Student: The target is a bacterial MmcQ/YjbR family DNA-binding protein: MTGKQFSELALSFPGTETVPHFERIGFKISGRRMFATYLEKDNSCNIFFTPAEQRLFCKMSKSGIYPVPNKWGEKGATTFDLNTVDMSLVREALYSAYNTVLNSFPKK

The starting antibody Fv, with chains H: and L: each numbered sequentially, is: VH: EVQLVQSGAEVKKPGSSVKVSCKASGYTFTDYVMHWVRQAPGQGLEWIGEILPKNDLTKYNQKFKDRATLTVDKSTSTAYMELSSLRSEDTAVYYCARNLIYDITLGYDVWGQGTLVTVSS VL: DIQMTQSPSSVSASVGDRVTITCKASQSIFKTLAWYQQKPGKSPKLLIYKAGNLASGVPSRFSDSGSGTDFTLTISSLQPEDFATYFCQQQFGQAKTFGGGTKVEIK

Computed backbone of the complex, before any changes:
């Protein structure tokens, strides 16, 4: 999956937009926090899960899905290798993170 | 018994606006994305946009972004599509259709019956 | 936007014939394709979703194949009730675009 394809997929959900995030492209729901980022350097994405969601998705690919190696990873930020992980799994993961942000209170 | 029932046909003058309603029944209104699609006479299908009833989140086809407004009334399980600055090219049957939010690849499983909007001078 | 090119625009066939309709995407949409049937004066009806999955109540004579950019809908043995216009739709991109349609006429 290319970065262009990932961006199309992340922006396919209602109310989504891009935001700059350091060297990454961020994806957020309008008026709310980011649910994913993309890094061109290694063709990877970060998807922001709850810790429970992170454990679930990491079991689905040992080498392609892993926690970010810092305190963001401890909070549920999870890296997907877009060169190896299947599109259907990336889409399921994006929806899970999107839905978590969607169900948060909008005025935070 | 899932149904989407749309408002009746309308005849409009160029430059005016139209608001088409789509009343949902038989399912949890907030679990599905509502889409709007139009079909000009003898032509194909054109996606206008979508709205998520839970949070009023929308996405529009860029062609319609400045003229189309999608809204919902959760208390009546009704979706609305308003199109402003009407032209003769906007003459079409307008459909509402749903799909499940967590798997947009499931297609649109339920469609409204369509609303003919005629724009003539 | 992802453009969907559908062919042929129309086909005339006899009952029992095998009918093939193609859809081509301007870029890979993986398997995120749906097929719809529309009869005159009616709204579209979902036939196939996620390329290869029949919607509930759709006869097994309908099938599709493809992934990436090239997709095919097949009616293995055309029946009188199958005369209709058929549309493909991609749902991968931000705009959910449709093919131009194929009218199937029974001789």
């Amino acid at each position: 999956m290319t970065g262009k394809q990932f961006s199309e997929l992340a922006l396919s959900f209602p109310g989504t937009e891009t935001v700059p995030h350091f060297e990454r492209i961020g994806f957020k729901i309008s008026g709310r926090r980011m649910f994913a980022t993309y890094l061109e350097k290694d063709n990877s994405c970060n998807i922001f899960f709850t810790p429970a969601e992170q454990r679930l998705f990491c079991k689905m690919s040992k080498s392609g899905i892993y926690p970010v190696p810092n305190k963001w990873g401890e909070k549920g930020a999870t890296t997907f290798d877009l060169n190896t992980v299947d599109m259907s799994l990336v889409r399921e993961a994006l929806y899970s993170a999107y839905n978590t942000v969607l169900n948060s209170f909008p005025k935070k | 018994e899932v149904q989407l029932v749309q408002s009746g046909a309308e005849v409009k003058k160029p430059g005016s606006s139209v608001k088409v309603s789509c009343k949902a029944s038989g399912y949890t209104f907030t679990d599905y994305v509502m889409h709007w699609v139009r079909q000009a006479p003898g032509q194909g299908l054109e996606w206008i946009g979508e709205i998520l009833p839970k949070n009023d989140l929308t996405k529009y086809n860029q062609k319609f972004k400045d003229r189309a407004t999608l809204t919902v009334d959760k208390s009546t399980s009704t979706a609305y599509m308003e199109l402003s600055s009407l032209r003769s090219e906007d003459t079409a049957v307008y459909y509402c259709a749903r799909n499940l939010i967590y798997d947009i690849t499931l297609g649109y499983d339920v469609w409204g019956q369509g609303t003919l909007v005629t724009v003539s001078s | 936007d992802i453009q969907m090119t559908q062919s042929p625009s129309s086909v005339s066939a006899s009952v029992g014939d095998r009918v093939t309709i193609t859809c081509k995407a301007s870029q890979s949409i993986f398997k995120t394709l749906a097929w719809y049937q529309q009869k005159p004066g009616k709204s579209p009806k979902l036939l196939i979703y996620k390329a290869g999955n029949l919607a509930s109540g759709v006869p097994s004579r309908f099938s599709d194949s493809g992934s990436g950019t090239d997709f095919t809908l097949t009616i293995s043995s055309l029946q009188p009730e199958d005369f209709a216009t058929y549309f493909c739709q991609q749902q991968f991109g931000q705009a959910k675009t449709f093919g131009g349609g194929t009218k199937v006429e029974i001789k």

Tutor: Every structure and effect here comes from comparing computed models of the complex, not from measurement.

Student: Is tryptophan in place of L:Gln94 predicted to tighten binding? The glutamine makes a backbone hydrogen bond to target Glu8 and rests against Leu11.

Tutor: No, predicted binding is far weaker, and no reliable pose emerges. The rigid ring may be too bulky beside this target helix.

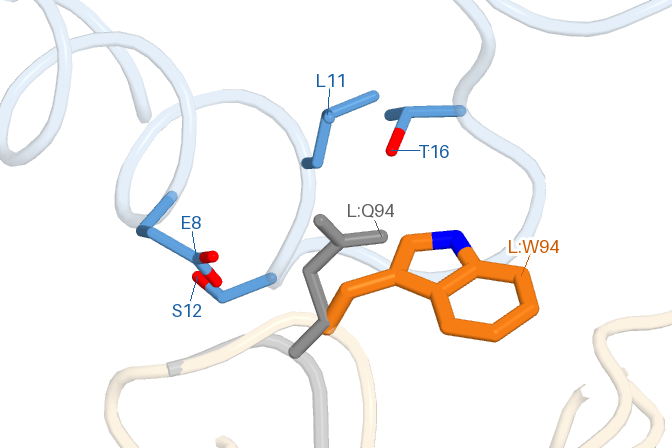
Tryptophan in place of L:Gln94 near target Glu8 and Leu11, with the old side chain gray, the new one orange and target residues blue. Each close-up shows one of several predicted models, with close polar atoms joined by dashes; the text goes by what most predictions agree on, which may be fewer bonds.

Student: L:Phe30 touches target Met1, Gln5 and Met87. True or false: tyrosine in its place, with methionine in place of L:Gln94, costs predicted binding.

Tutor: True, a great deal is predicted to be lost. The mutant cannot be placed confidently, so contacts offer no explanation, and neither mutation can be blamed alone.

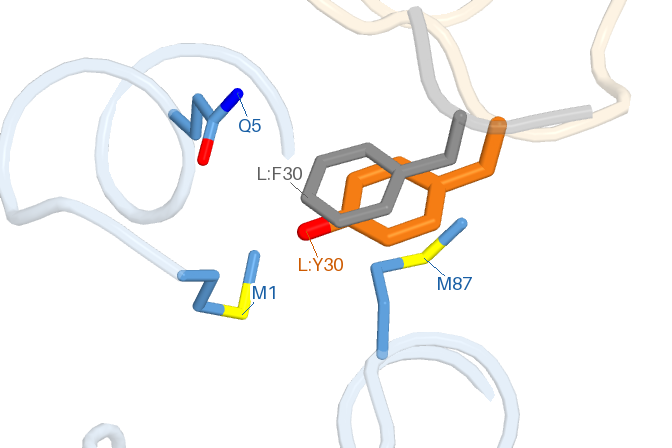
Tyrosine in place of L:Phe30, with target Met1, Gln5 and Met87.

Student: H:Asn55 lies against target Leu102. Is modelled binding preserved, improved or reduced with arginine in its place?

Tutor: Improved in the prediction, so this becomes the working design. Arginine still touches Leu102 and adds a hydrogen bond to its backbone, which probably outweighs sitting near the positive charge of target Arg32.

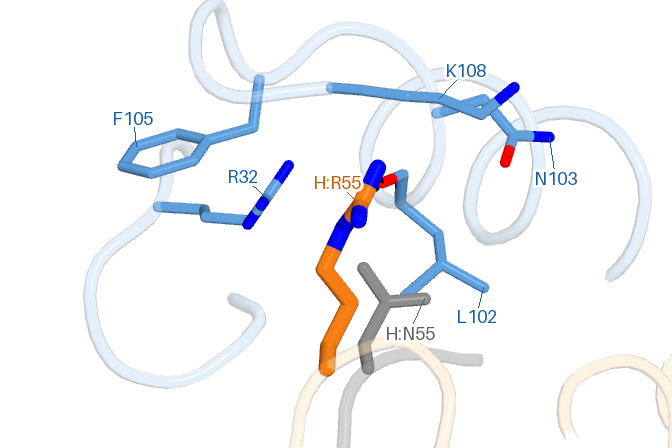
Arginine in place of H:Asn55, with target Arg32, Leu102 and Asn103.

Student: L:Gly93 only grazes target Glu8 and Ser12. With lysine in its place, is the mutant expected to bind more tightly than the working design?

Tutor: No, it is expected to bind far less tightly, and its pose is uncertain. The loop may need glycine's small size or backbone freedom.

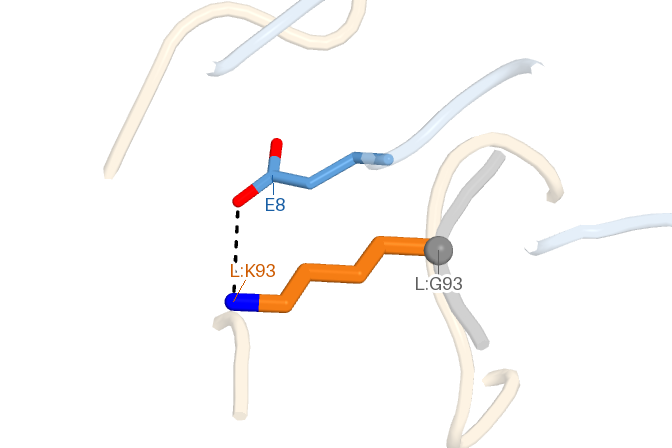
Lysine in place of L:Gly93, with target Glu8.

Student: True or false: arginine in place of L:Ser28, which just brushes target Gln5, loses predicted binding.

Tutor: True, predicted binding falls. Arginine makes the same marginal contact with Gln5, so the contacts leave this loss unexplained.

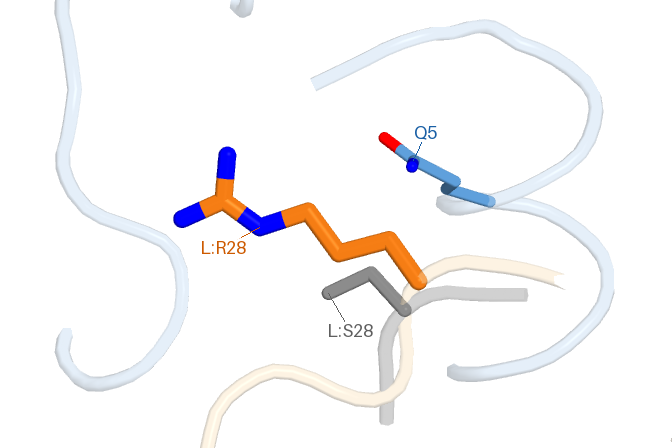
Arginine in place of L:Ser28, with target Gln5.

Student: In the working design, H:Thr105 hardly reaches target Arg91. Does tryptophan in its place preserve, improve or reduce computed binding?

Tutor: Computed binding is reduced. The ring meets target Leu9, Met87 and Arg91, but L:Phe92 loses Met87. Tryptophan may be crowding a patch that the light chain already covers.

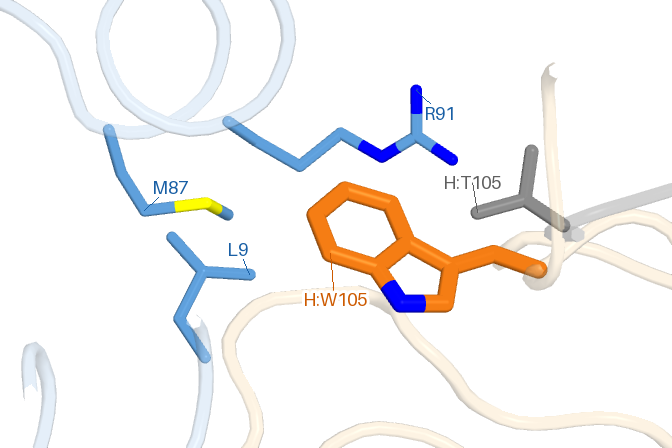
Tryptophan in place of H:Thr105, with target Leu9, Met87 and Arg91.

Student: Does threonine in place of L:Phe30, now against target Gln5 and Met87, give tighter predicted binding?

Tutor: No, it is predicted to be weaker. Threonine touches target Met87 and Ser88, and L:Gln94 gains packing against Glu8. However, L:Phe92 loses target Gln5 and Glu8, and H:Tyr102 loses Tyr95. The ring at L:30 may help seat its neighbours.

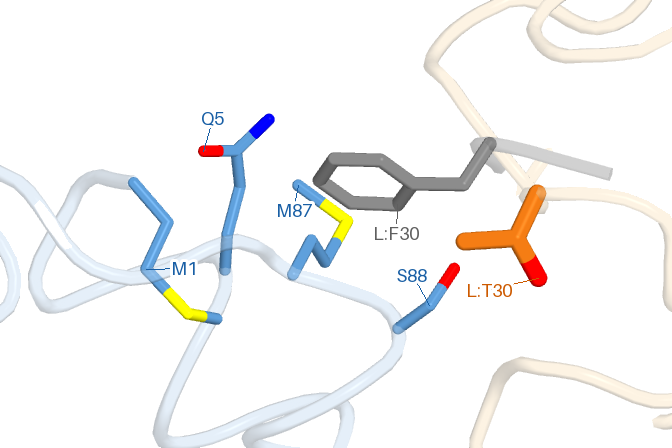
Threonine in place of L:Phe30, with target Gln5, Met87 and Ser88.

Student: H:Arg55 sits near target Arg32, touching Leu102 and bonding to its backbone. True or false: tryptophan in its place costs modelled binding.

Tutor: True, modelled binding drops. Tryptophan keeps the Leu102 packing and removes the like-charge pairing, but loses the hydrogen bond. Asparagine lacks that bond too, which suggests it is arginine's advantage.

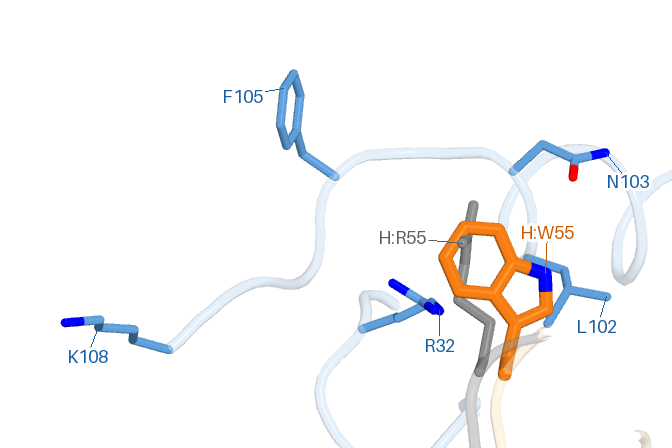
Tryptophan in place of H:Arg55, with target Arg32, Leu102 and Asn103.

Student: H:Leu57 nestles against target Pro14, Gly15 and Ile29. Is predicted binding preserved, improved or reduced with isoleucine in its place?

Tutor: Greatly reduced in the prediction. Isoleucine keeps only Gly15, and two backbone hydrogen bonds disappear: H:Thr58 to target Gly15, and L:Gln94 to target Glu8. Branching next to the backbone may shift how the binder sits on this loop.

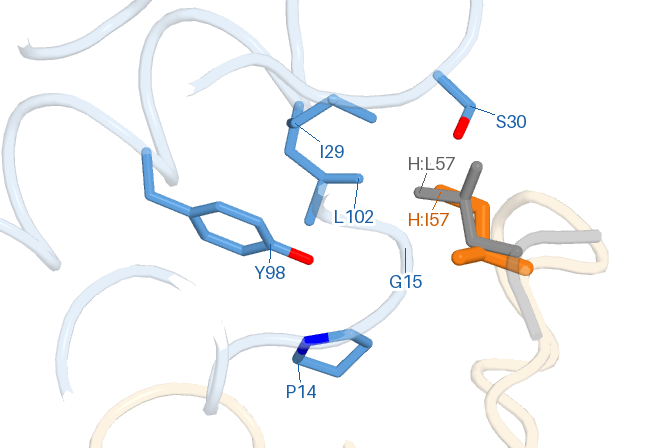
Isoleucine in place of H:Leu57, with target Pro14, Gly15 and Ile29.

Student: H:Ile101 only skims target Tyr95 and Leu102. Is leucine in its place expected to tighten binding?

Tutor: Yes, tighter binding is expected, and it joins H:Arg55 in the working design. Leucine settles against target Pro14. Moving the branch one carbon outward probably lets the same hydrophobic bulk reach the proline ring.

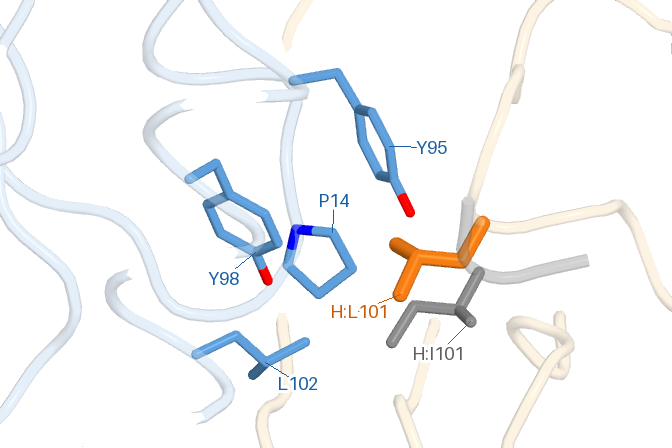
Leucine in place of H:Ile101, with target Pro14, Tyr95 and Leu102.

Student: True or false: leucine in place of L:Phe30, which contacts target Gln5 and Met87, gives up predicted binding.

Tutor: True, predicted binding weakens. Leucine meets target Met87 and Ser88 but misses Gln5. Elsewhere, H:Tyr102 gains a backbone hydrogen bond to target Tyr95, and H:Ile104 reaches Phe13, without making up the loss. Phenylalanine's shape may matter beyond its hydrophobicity.

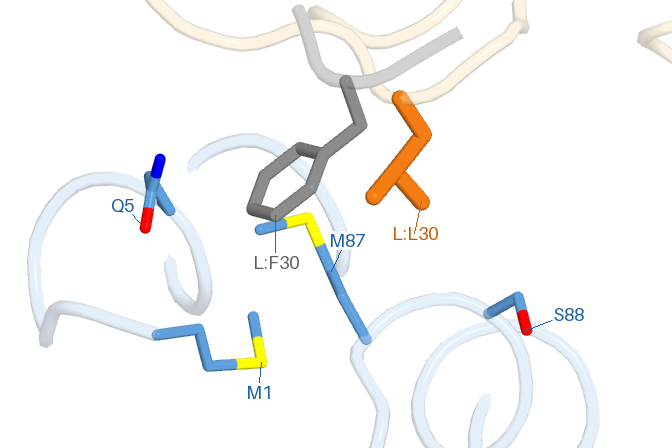
Leucine in place of L:Phe30, with target Gln5, Met87 and Ser88.

Student: L:Phe92 covers target Gln5, Glu8, Leu9 and Met87, sharing Gln5 and Met87 with L:Phe30. How does modelled binding fare with histidine in place of L:Phe30 and lysine in place of L:Phe92?

Tutor: Modelled binding is sharply reduced, with no dependable pose. Polar and charged groups probably suit the leucine and methionine surface poorly, though the mutations' effects cannot be separated.

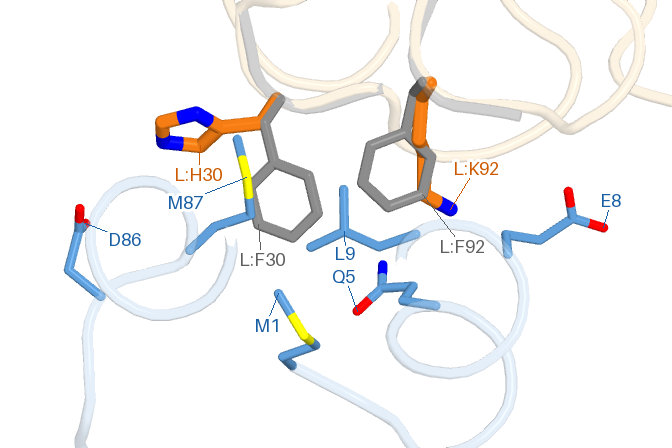
Lysine in place of L:Phe92 and histidine in place of L:Phe30, overlaid on the working design's pose, with target Gln5, Glu8, Leu9 and Met87.

Student: Does valine in place of H:Leu57, which lies on target Pro14, Gly15 and Ile29, tighten computed binding?

Tutor: No, computed binding is much weaker. Valine touches target Gly15 and Ser30, and the salt bridge from H:Asp103 to target Arg91 goes. Like isoleucine, valine branches early and may fit this loop badly.

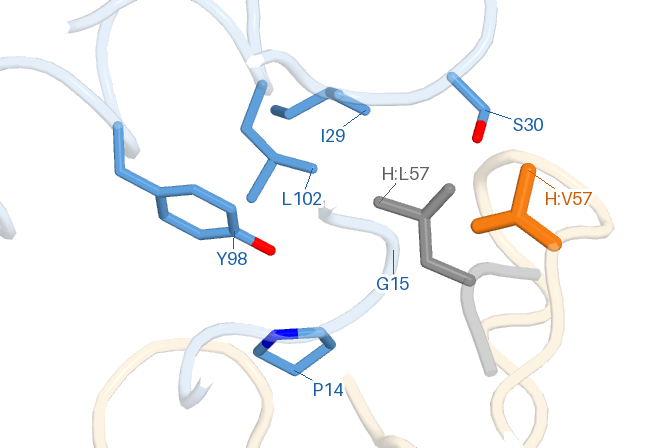
Valine in place of H:Leu57, with target Pro14, Gly15, Ile29 and Ser30.

Student: Take tryptophan in place of that same H:Leu57, plus tyrosine in place of H:Ile104, which grazes target Ser12 and Arg91. True or false: predicted binding suffers.

Tutor: True, the predicted loss is large. Tryptophan keeps leucine's partners and adds target Arg32 and Leu102, while tyrosine leans on Arg91. H:Arg55 loses its packing against target Arg32. Crowding is plausible, but either mutation could be responsible.

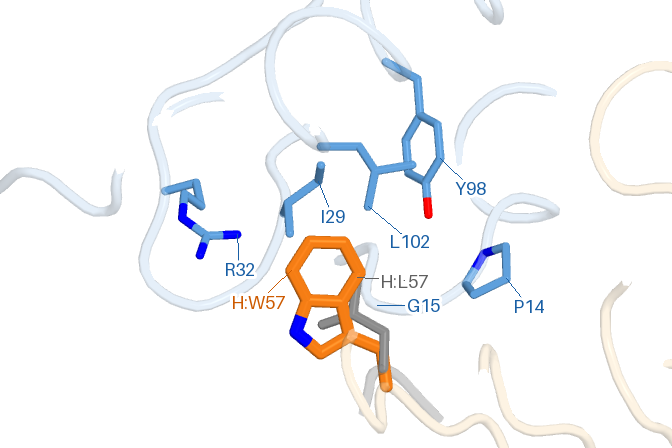
Tryptophan in place of H:Leu57, with target Pro14, Ile29, Arg32 and Leu102.

Student: L:Thr32 scarcely meets target Met87, while L:Gln94 contacts Glu8 and Leu11. Is modelled binding preserved, improved or reduced with aspartate in place of L:Thr32 and arginine in place of L:Gln94?

Tutor: Modelled binding improves, and both enter the working design. Aspartate forms a salt bridge with target Arg91, while arginine keeps glutamine's contacts. H:Lys59 gains a hydrogen bond to the backbone of target Phe13, and H:Leu101 reaches target Leu102. The salt bridge is a plausible cause, but neither mutation is tested alone.

Meanwhile, H:Leu57 loses target Pro14 and Ile29, and H:Thr58 its bond to Gly15, so those contacts alone may not explain the preference for leucine at H:57.

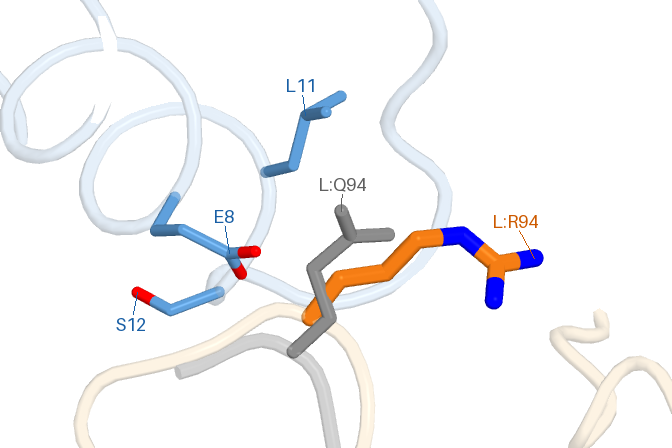
Arginine in place of L:Gln94, with target Glu8, Leu11 and Ser12.

Student: H:Leu101 touches target Pro14 and Leu102, and L:Lys96 bonds to the backbone of target Ser12. Is tighter binding predicted with valine in place of H:Leu101 and arginine in place of L:Lys96?

Tutor: No, weaker binding is predicted. Valine only brushes target Pro14 and Tyr95, while arginine keeps the Ser12 bond. H:Leu57 regains target Ile29, and H:Lys59 trades its bond to target Thr16 for one to the Ser12 backbone. Valine may be too short, though arginine could contribute.

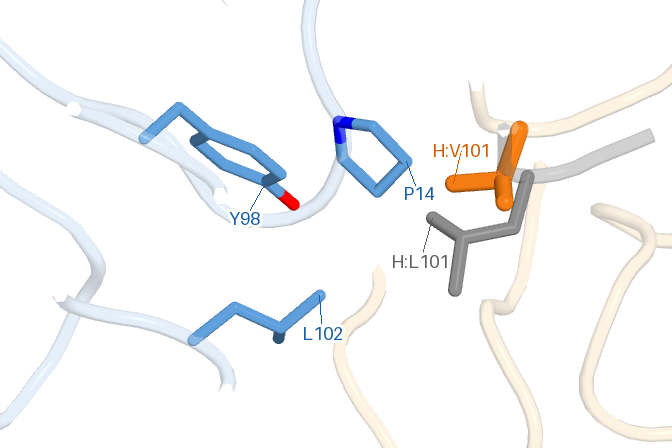
Valine in place of H:Leu101, with target Pro14, Tyr98 and Leu102.

Student: Which design ranks highest overall?

Tutor: The one carrying H:Arg55, H:Leu101, L:Asp32 and L:Arg94. It has a confidently modelled interface and is predicted to bind far better than the start. Its sequence is: VH: EVQLVQSGAEVKKPGSSVKVSCKASGYTFTDYVMHWVRQAPGQGLEWIGEILPKRDLTKYNQKFKDRATLTVDKSTSTAYMELSSLRSEDTAVYYCARNLLYDITLGYDVWGQGTLVTVSS VL: DIQMTQSPSSVSASVGDRVTITCKASQSIFKDLAWYQQKPGKSPKLLIYKAGNLASGVPSRFSDSGSGTDFTLTISSLQPEDFATYFCQQQFGRAKTFGGGTKVEIK

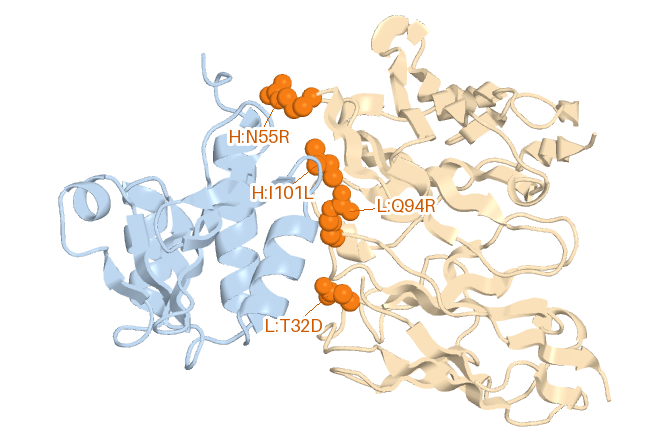
The whole final complex, with the target pale blue, the binder pale orange and side chains that differ from the start as orange spheres.

Student: What does this target want from a binder?

Tutor: On the target's helices, the predictions favor phenylalanines at L:30 and L:92, both against Met87, with L:Phe92 also covering Gln5, Glu8 and Leu9. They favor aspartate at L:32, facing target Arg91, together with flexible arginine at L:94, along target Glu8 and Leu11.

Around the target's Pro14 and Gly15 loop, they favor leucines at H:57 and H:101, alongside H:Val33 and H:Leu52. At H:55 they favor a long hydrogen-bond donor that reaches the backbone of target Leu102. H:Lys54, H:Lys59 and L:Lys96 supply further modelled hydrogen bonds, though none is varied alone.

The predictions argue against early-branching side chains at H:57 and H:101, smaller residues at L:30, lysine in place of L:Gly93, arginine at L:28, and tryptophan at H:55, H:105 or L:94. In these models, a side chain that fits tends to do better than one that simply touches more of the target.